# Minibinder design against a Massilia glaciei Hpt domain-containing protein

The target was an Hpt domain-containing protein from Massilia glaciei.

Target sequence: MVSLMSRGFSEPQENAMTPTDLPAACGDAPEGSPAAILDTEEGLDRVMGNRALYARMLRRFRAEYEGFSAALGVVLGAGETERAKRQAHTLKGAAGMIGACRVHQQAGALEDAIGGVAGAGLWQPELAKLDRELGLALRALDGALGDKSGPGAIG

Starting binder sequence: MSRREYYARRLARYFRENFRDSERELERMVEYMRELADEEPDEEAVRFVREFYRLVLEELRRQ

Folding the sequences together gives this model.
């Protein structure tokens, strides 16, 4: 007899009320409010509460984006702006899907800076901000994966 | 609206607001999720990926 209880599977109820109080995905944060480093509720909602699938998304994100800011800096320093723009674009999408809202926003800002929309050639400060935010998100991601599930941490 | 419709609408909005070619980006995401589900095959996950993101696409096209 395995330890899994099929009746304990936490599929949410279908009769939920109209969720008028829930904001849209990343990018709808009020002005002046700090966006979440990692909004796991938002990320779980992308997979309708499937925790195993969400955990796999987080692990793949960690594997794919560790060291990404440094790698992107090399591409940008080589003048390969179209490739860098595509890479920033891809990170923006992946971050939004897992609920890494600040990375999502900063990757978008970097993508715009690479395109020269806001002041051509000023991508260096946006990349530095992205590196900081990505580091924060990867650390939060480790916490969300339960690598440190102390008795009092999850009530 | 149903809970599934609610989340599909939210996700469609995410793609619409954040990508110029939102349908192509959703297709990329579906490909990614399919690959993820296939790494450790789970009938529930495979069915979910096929069914839920089809609803997301329908919601995206509604706008």
């Amino acid at each position: 007899m395995v330890s899994l209880m099929s009746r304990g599977f936490s599929e949410p109820q279908e009769n939920a009320m109209t969720p008028t109080d829930l904001p849209a995905a990343c990018g709808d944060a009020p002005e002046g409010s700090p966006a979440a480093i990692l909004d796991t509720e938002e990320g779980l909602d992308r997979v309708m509460g499937n925790r195993a699938l969400y955990a796999r998304m987080l692990r793949r994100f960690r594997a794919e984006y560790e060291g990404f800011s440094a790698a992107l800096g090399v591409v940008l320093g080589a003048g390969e702006t179209e490739r860098a723009k595509r890479q920033a674009h891809t990170l923006k999408g992946a971050a939004g899907m897992i609920g890494a809202c600040r990375v999502h926003q900063q990757a978008g800002a970097l993508e715009d800076a690479i395109g020269g929309v806001a002041g051509a050639g000023l991508w260096q400060p946006e990349l530095a901000k992205l590196d900081r935010e990505l580091g924060l998100a990867l650390r939060a991601l480790d916490g969300a994966l339960g690598d440190k599930s102390g008795p009092g941490a999850i009530g | 609206m149903s809970r599934r419709e609610y989340y599909a609408r939210r996700l469609a909005r995410y793609f619409r607001e954040n990508f110029r070619d939102s349908e192509r980006e959703l297709e990329r995401m579906v490909e990614y999720m399919r690959e993820l589900a296939d790494e450790e095959p789970d009938e529930e996950a495979v069915r979910f990926v096929r069914e839920f993101y089809r609803l997301v696409l329908e919601e995206l096209r509604r706008q």

All structures and outcomes below were predicted computationally, and none was tested by experiment.

## Round 1

Ser2Lys + Tyr32Arg, made on the starting binder, was computed to be strongly unfavorable. Ser2 had made no steady target contact, while Tyr32 in helix 2 had rested against target Arg60. The variant could not be placed reliably, leaving the cause unclear, and the starting binder remained the template.

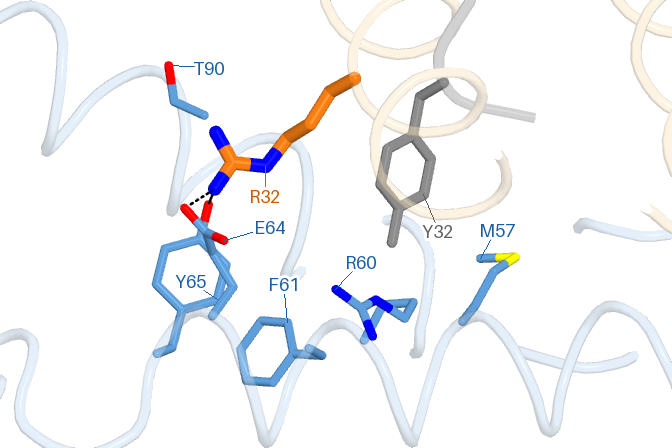
Tyr32Arg near target Arg60 and Glu64, with the old side chain gray, the new one orange and target residues blue. Throughout, dashed lines are the polar contacts of just the one model drawn; the text goes by what most predictions agree on, which may be fewer bonds.

## Round 2

With Glu5Leu + Tyr32Arg + Leu36Ile, predicted affinity increased greatly. Arg32 formed a salt bridge with target Glu64, which may have offset the nearby like charge of target Arg60. Ile36 kept leucine's packing against target Arg56, Met57 and Arg60, but lost the Leu53 contact and a backbone hydrogen bond to Arg56. Position 5 stayed off the interface. Since Arg32 also appeared in round 1, its effect seemed to depend on context. All three replacements entered the template.

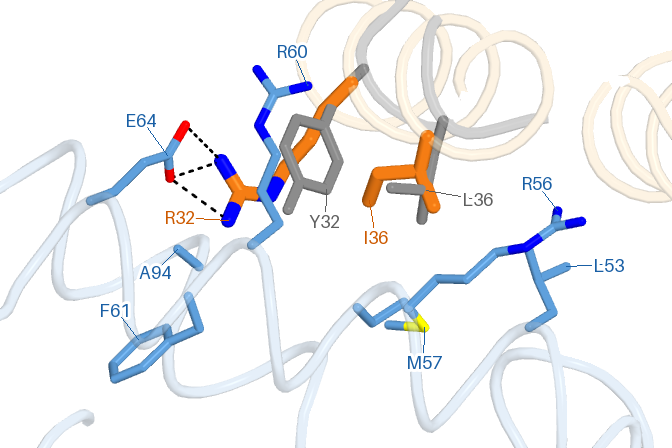
Leu36Ile and Tyr32Arg with target Arg56, Met57, Arg60 and Glu64.

## Round 3

Computed binding fell sharply with Glu35Leu + Phe48Leu + Phe52Glu. Leu35 could not keep glutamate's salt bridge to target Arg60. In helix 3, Leu48 still met target Val47 and Met48 but no longer reached Leu53, and Glu52 put a charge against the nonpolar Met48. Any of these could have contributed, and none was kept.

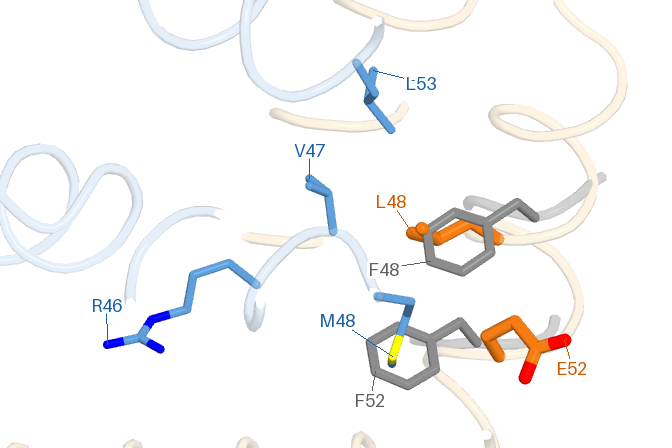
Phe48Leu and Phe52Glu with target Val47, Met48 and Leu53.

## Round 4

Arg13Tyr + Arg28Thr + Ile36Trp was expected to reduce affinity substantially. Both arginines had only grazed the target. Tyr13 gained packing on target Pro19, Leu22 and Pro23, while Thr28 made no lasting contact. Trp36 retained target Met57 and Arg60 but lost Arg56, perhaps because its large ring fitted poorly there. The template stayed as it was.

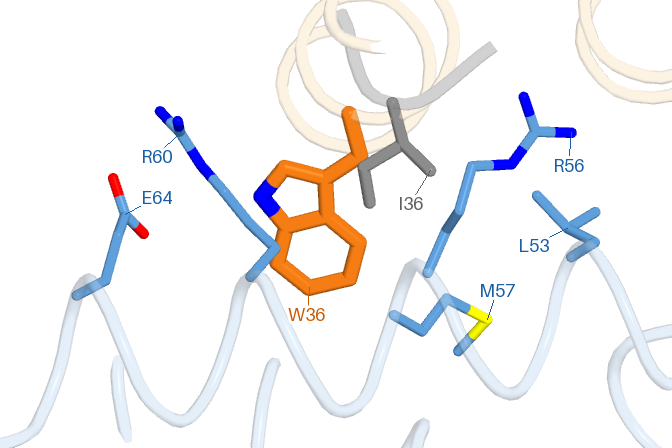
Ile36Trp with target Arg56, Met57 and Arg60.

## Round 5

Tyr7Trp + Glu40Arg produced a large decrease in predicted affinity and was dropped. Tyr7 in helix 1 had lain against target Asp45 and Met48, and the loop residue Glu40 had made a backbone hydrogen bond to target Arg56. No dependable binding mode emerged. Extra bulk at position 7 and a positive charge near Arg56 were both possible causes.

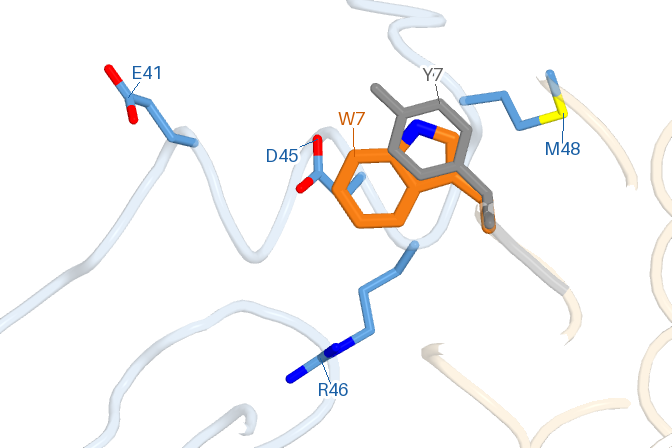
Tyr7Trp, overlaid on the template's pose, near target Asp45 and Met48.

## Round 6

Computed binding went up with Tyr14Phe + Glu25Asp. Phe14 in helix 1 kept tyrosine's contacts with target Arg46, Gly96 and His104 and added Ala25 and Cys26, suggesting that the ring settled well without its hydroxyl. The shorter Asp25 in helix 2 preserved the hydrogen bond to target His89 and also packed against it. Elsewhere, binder Leu11 gained contact with target Met97. This variant became the template.

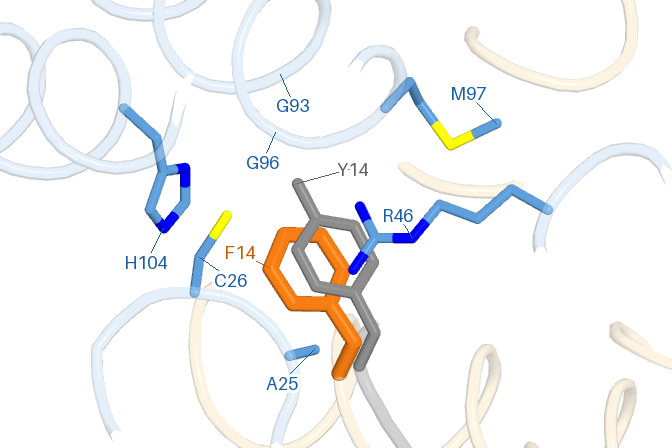
Tyr14Phe among target Ala25, Cys26, Arg46, Gly96 and His104.

## Round 7

Tyr7His + Asp25Glu + Glu35Ala was computed to be unfavorable. His7 and Glu25 touched the same target residues as their predecessors, but Ala35 gave up the salt bridge to target Arg60. Another bridge, from binder Asp42 to target Arg56, also disappeared. Weaker pairing with these arginines was a plausible explanation, and the template was retained.

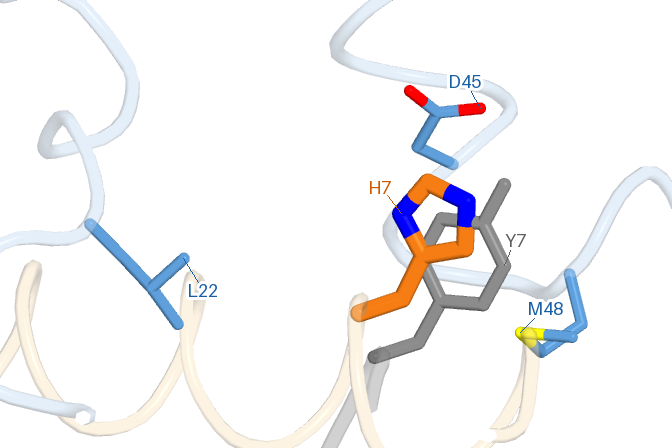
Tyr7His beside target Asp45 and Met48.

## Round 8

Predicted affinity was essentially unchanged by Tyr7Leu + Glu39Thr. Leu7 took over tyrosine's packing on target Asp45 and Met48, so a ring appeared dispensable there. Position 39 skimmed the target before and after. The binder shifted, and its Arg3 traded contact with target Met48 for a salt bridge to Asp45. Neither replacement was adopted.

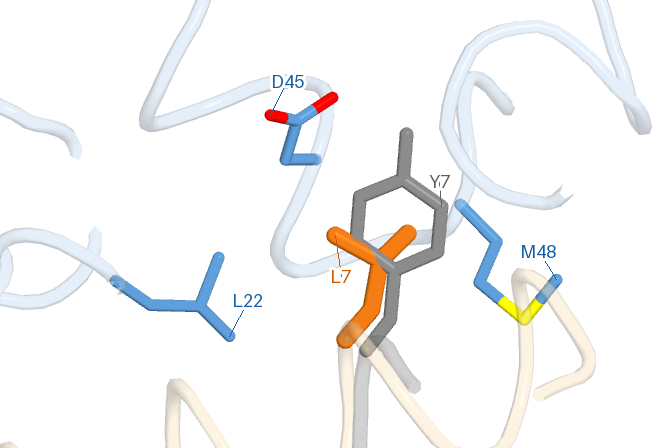
Tyr7Leu beside target Asp45 and Met48.

## Round 9

Arg10Trp + Met33Asp + Ile36Leu was expected to reduce affinity severely and gave no reliable complex. Arg10 had formed a salt bridge with target Asp45 and a hydrogen bond to the Pro23 backbone. Met33 had covered target Leu53, Met57 and Met97, a nonpolar patch ill suited to aspartate. These replacements seemed likelier causes than restoring the original Leu36. All were discarded.

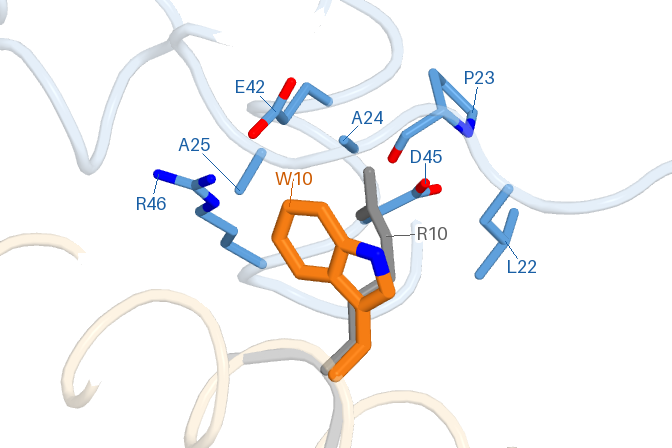
Arg10Trp, overlaid on the template's pose, near target Pro23, Glu42 and Asp45.

## Round 10

Computed binding dropped steeply with Arg3Leu + Leu11Ile + Phe19Tyr, so the template stood. Leu3 largely lost arginine's contact with target Met48, and the beta-branched Ile11 kept target Arg46 but lost Met97. Tyr19, in the loop after helix 1, met target His89, Lys92 and Gly93 just as phenylalanine had. Binder Met33 also left target Leu53. Poorer nonpolar packing may have been responsible.

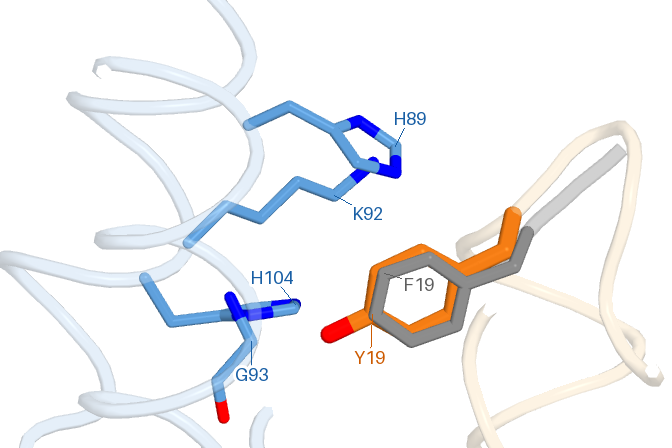
Phe19Tyr against target His89, Lys92 and Gly93.

## Round 11

Tyr7Val + Phe52Val was computed to be highly unfavorable and was set aside. Val7 held on to target Met48 but not Asp45, while Val52 lost phenylalanine's contact with Met48. Binder Tyr53 also lost its hydrogen bond to the target Arg46 backbone, and binder Asp42 its bridge to Arg56. Valine was probably too short at one or both positions.

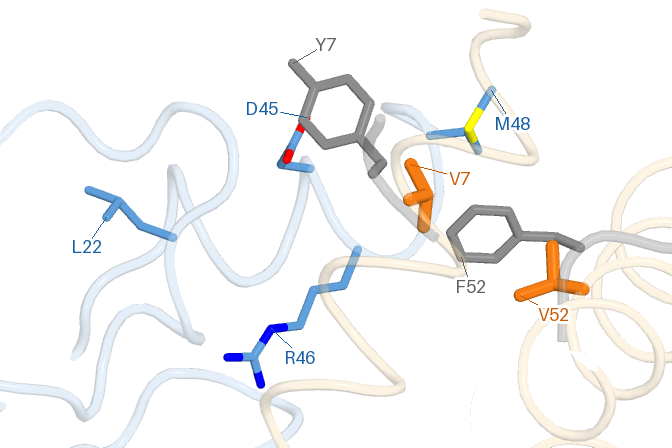
Tyr7Val and Phe52Val around target Asp45, Arg46 and Met48.

## Round 12

Arg4Met + Phe14Tyr + Tyr53Phe left computed binding about level. Met4 packed on target Met48 as arginine had. Tyr14 exchanged contacts with target Ala25 and Cys26 for a hydrogen bond to His104, and Phe53 exchanged its bond to the target Arg46 backbone for packing on Met97. These trades may have balanced out. The template did not change.

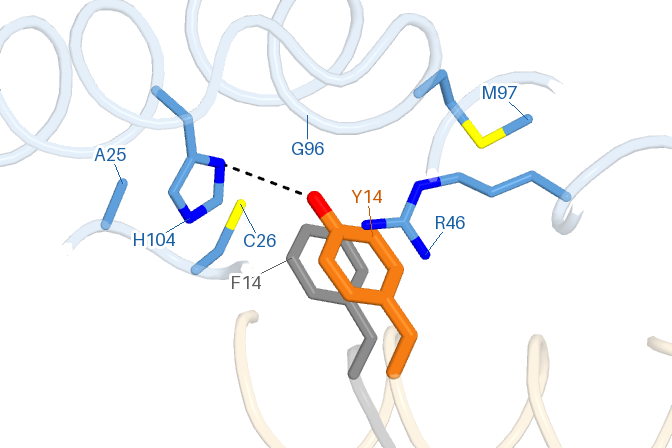
Phe14Tyr among target Ala25, Cys26, Arg46 and His104.

## Round 13

Predicted affinity held roughly steady with Arg3Glu + Tyr6Phe + Arg10Lys. Glu3 still touched target Met48, whereas Phe6 lost tyrosine's contact with target Leu22. Lys10 gave up the hydrogen bond to the target Pro23 backbone but formed salt bridges with both Glu42 and Asp45, suggesting that positive charge was the main need here. The replacements were not carried forward.

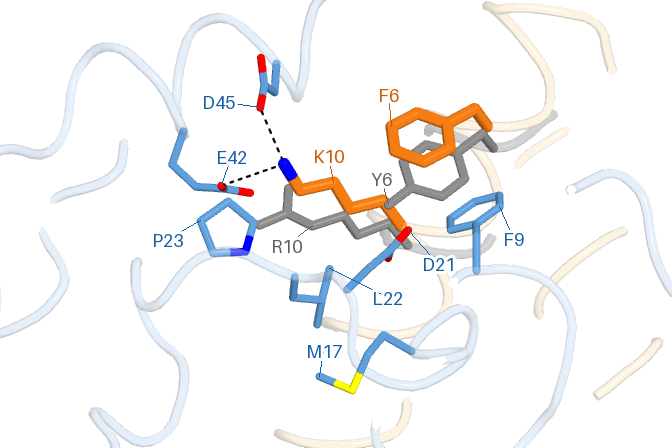
Arg10Lys and Tyr6Phe with target Leu22, Pro23, Glu42 and Asp45.

## Round 14

For Tyr6Trp + Tyr53Gln, predicted affinity decreased markedly. Trp6 left target Leu22 and only brushed Met17, and Gln53 lost the bond to the target Arg46 backbone without finding another partner. Both losses had been tolerated with phenylalanine in earlier rounds, so tryptophan's bulk or the missing ring at position 53 may have mattered more. Neither was kept.

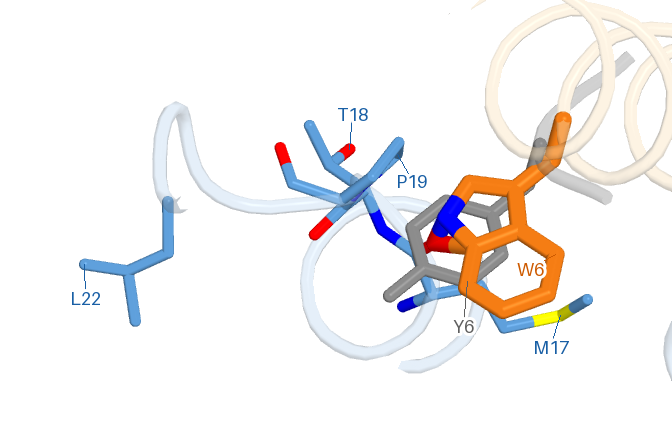
Tyr6Trp near target Met17 and Leu22.

## Round 15

Phe14Asn + Asp25Tyr + Phe48Gly sent computed binding far down and was rejected. It removed rings that had packed around target Gly96 and Met48, and put a bulky residue where aspartate had bonded to target His89. Glycine may also have destabilized helix 3. Without a trustworthy pose, these effects could not be separated.

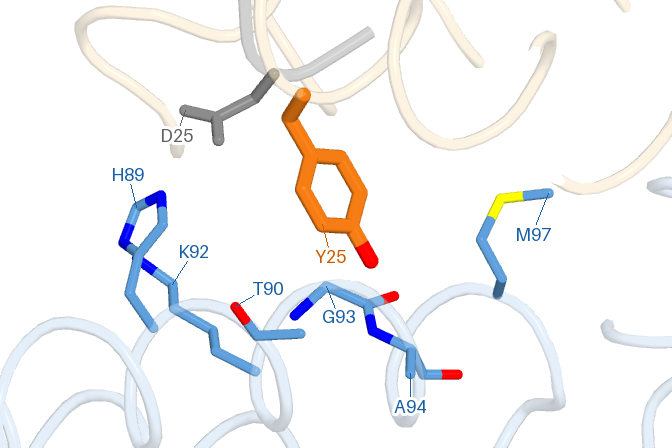
Asp25Tyr, overlaid on the template's pose, near target His89 and Gly93.

## Round 16

Arg10Tyr + Glu35Asn was expected to reduce affinity greatly, and its placement was uncertain. Both replacements removed charges that had formed salt bridges, Arg10 with target Asp45 and Glu35 with target Arg60. The outcome fitted a need for one or both pairs. The template was unaltered.

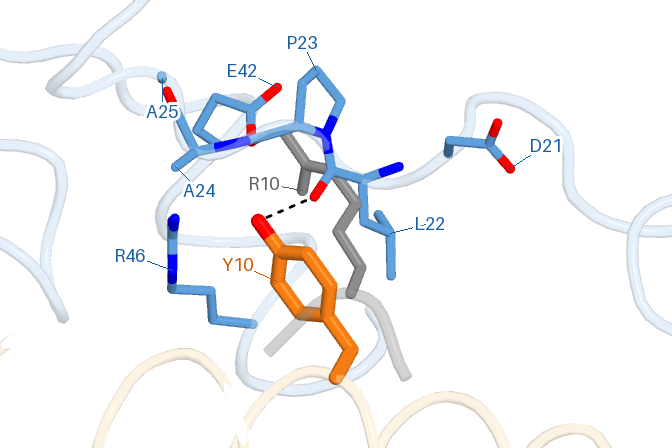
Arg10Tyr near target Pro23, Glu42 and Arg46.

## Round 17

Computed binding went down with Phe14Tyr + Arg32Tyr, which was not adopted. Tyr14 lost target Cys26 but hydrogen-bonded to His104. Tyr32 packed on target Arg60 without the like-charge repulsion, yet forfeited the salt bridge to Glu64. Because Tyr14 had been tolerated in round 12, that bridge was the likelier cause, though no variant isolated it.

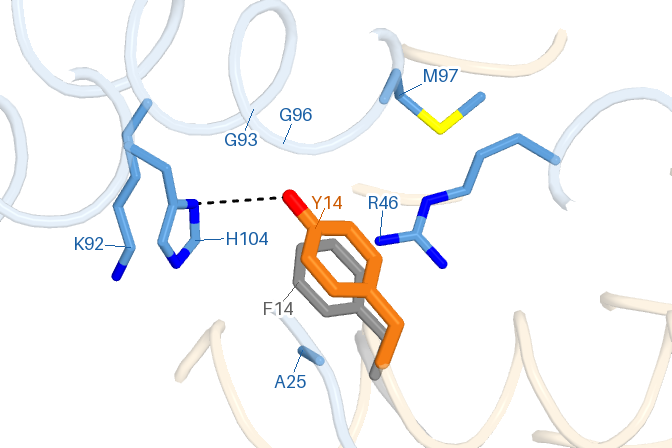
Phe14Tyr with target Ala25, Arg46, Gly96 and His104.

## Round 18

Arg3Leu + Phe14His + Met29Trp decreased predicted affinity. Leu3 moved from target Met48 to Met5 and Phe9, and Trp29 in helix 2 kept target Met97 while swapping Gly93 for Met57. The smaller, more polar His14 retained only target Ala25 from phenylalanine's broad footprint, a plausible source of the decline. The template was kept.

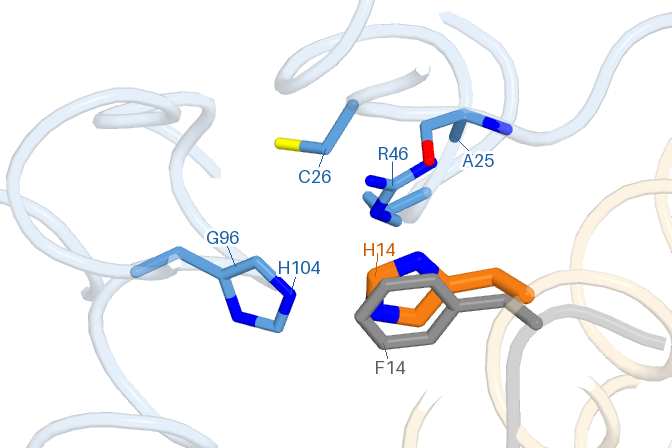
Phe14His with target Ala25, Cys26, Arg46, Gly96 and His104.

## Final design

The best design came from round 6 and carried Glu5Leu + Tyr14Phe + Glu25Asp + Tyr32Arg + Leu36Ile. Its interface was confidently modelled, and its predicted affinity was far above that of the starting binder.

Final binder sequence: MSRRLYYARRLARFFRENFRDSERDLERMVERMREIADEEPDEEAVRFVREFYRLVLEELRRQ

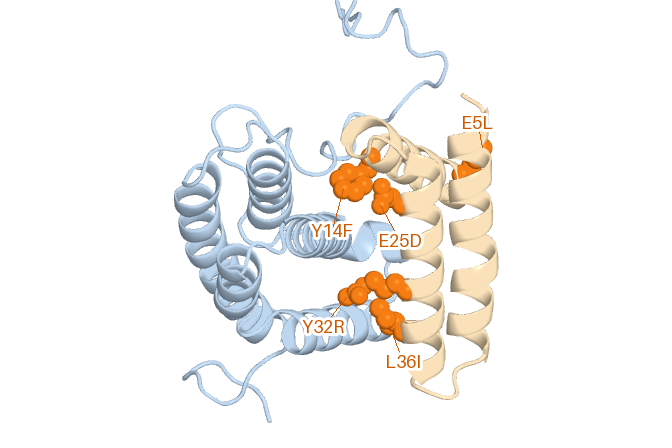
The final complex, with the target pale blue, the binder pale orange and side chains that differ from the start as orange spheres.

## What the predictions favored

Every variant combined replacements, so preferences at single positions remained inferences. The predictions favored a nonpolar core, with binder Leu11, Phe15, Met29 and Met33 around target Met97, Ile36 against target Met57, and Phe48 and Phe52 on target Met48. Phe14 and Phe19 covered the target surface around Gly96 and Gly93. Tyrosine appeared acceptable at position 14, leucine or tyrosine at 7, and phenylalanine or tyrosine at 53.

Around this core they favored matched polar partners: arginine or lysine at 10 for target Asp45, aspartate at 25 for His89, arginine at 32 for Glu64, and acidic residues at 35 and 42 for Arg60 and Arg56.

The changes to avoid, judging by the variants with lower computed binding, were removing the charges at 10, 32 or 35, shrinking the rings at 14, 48 or 52, placing acids at 33 or 52, and introducing tryptophan at 6, 7, 10, 29 or 36.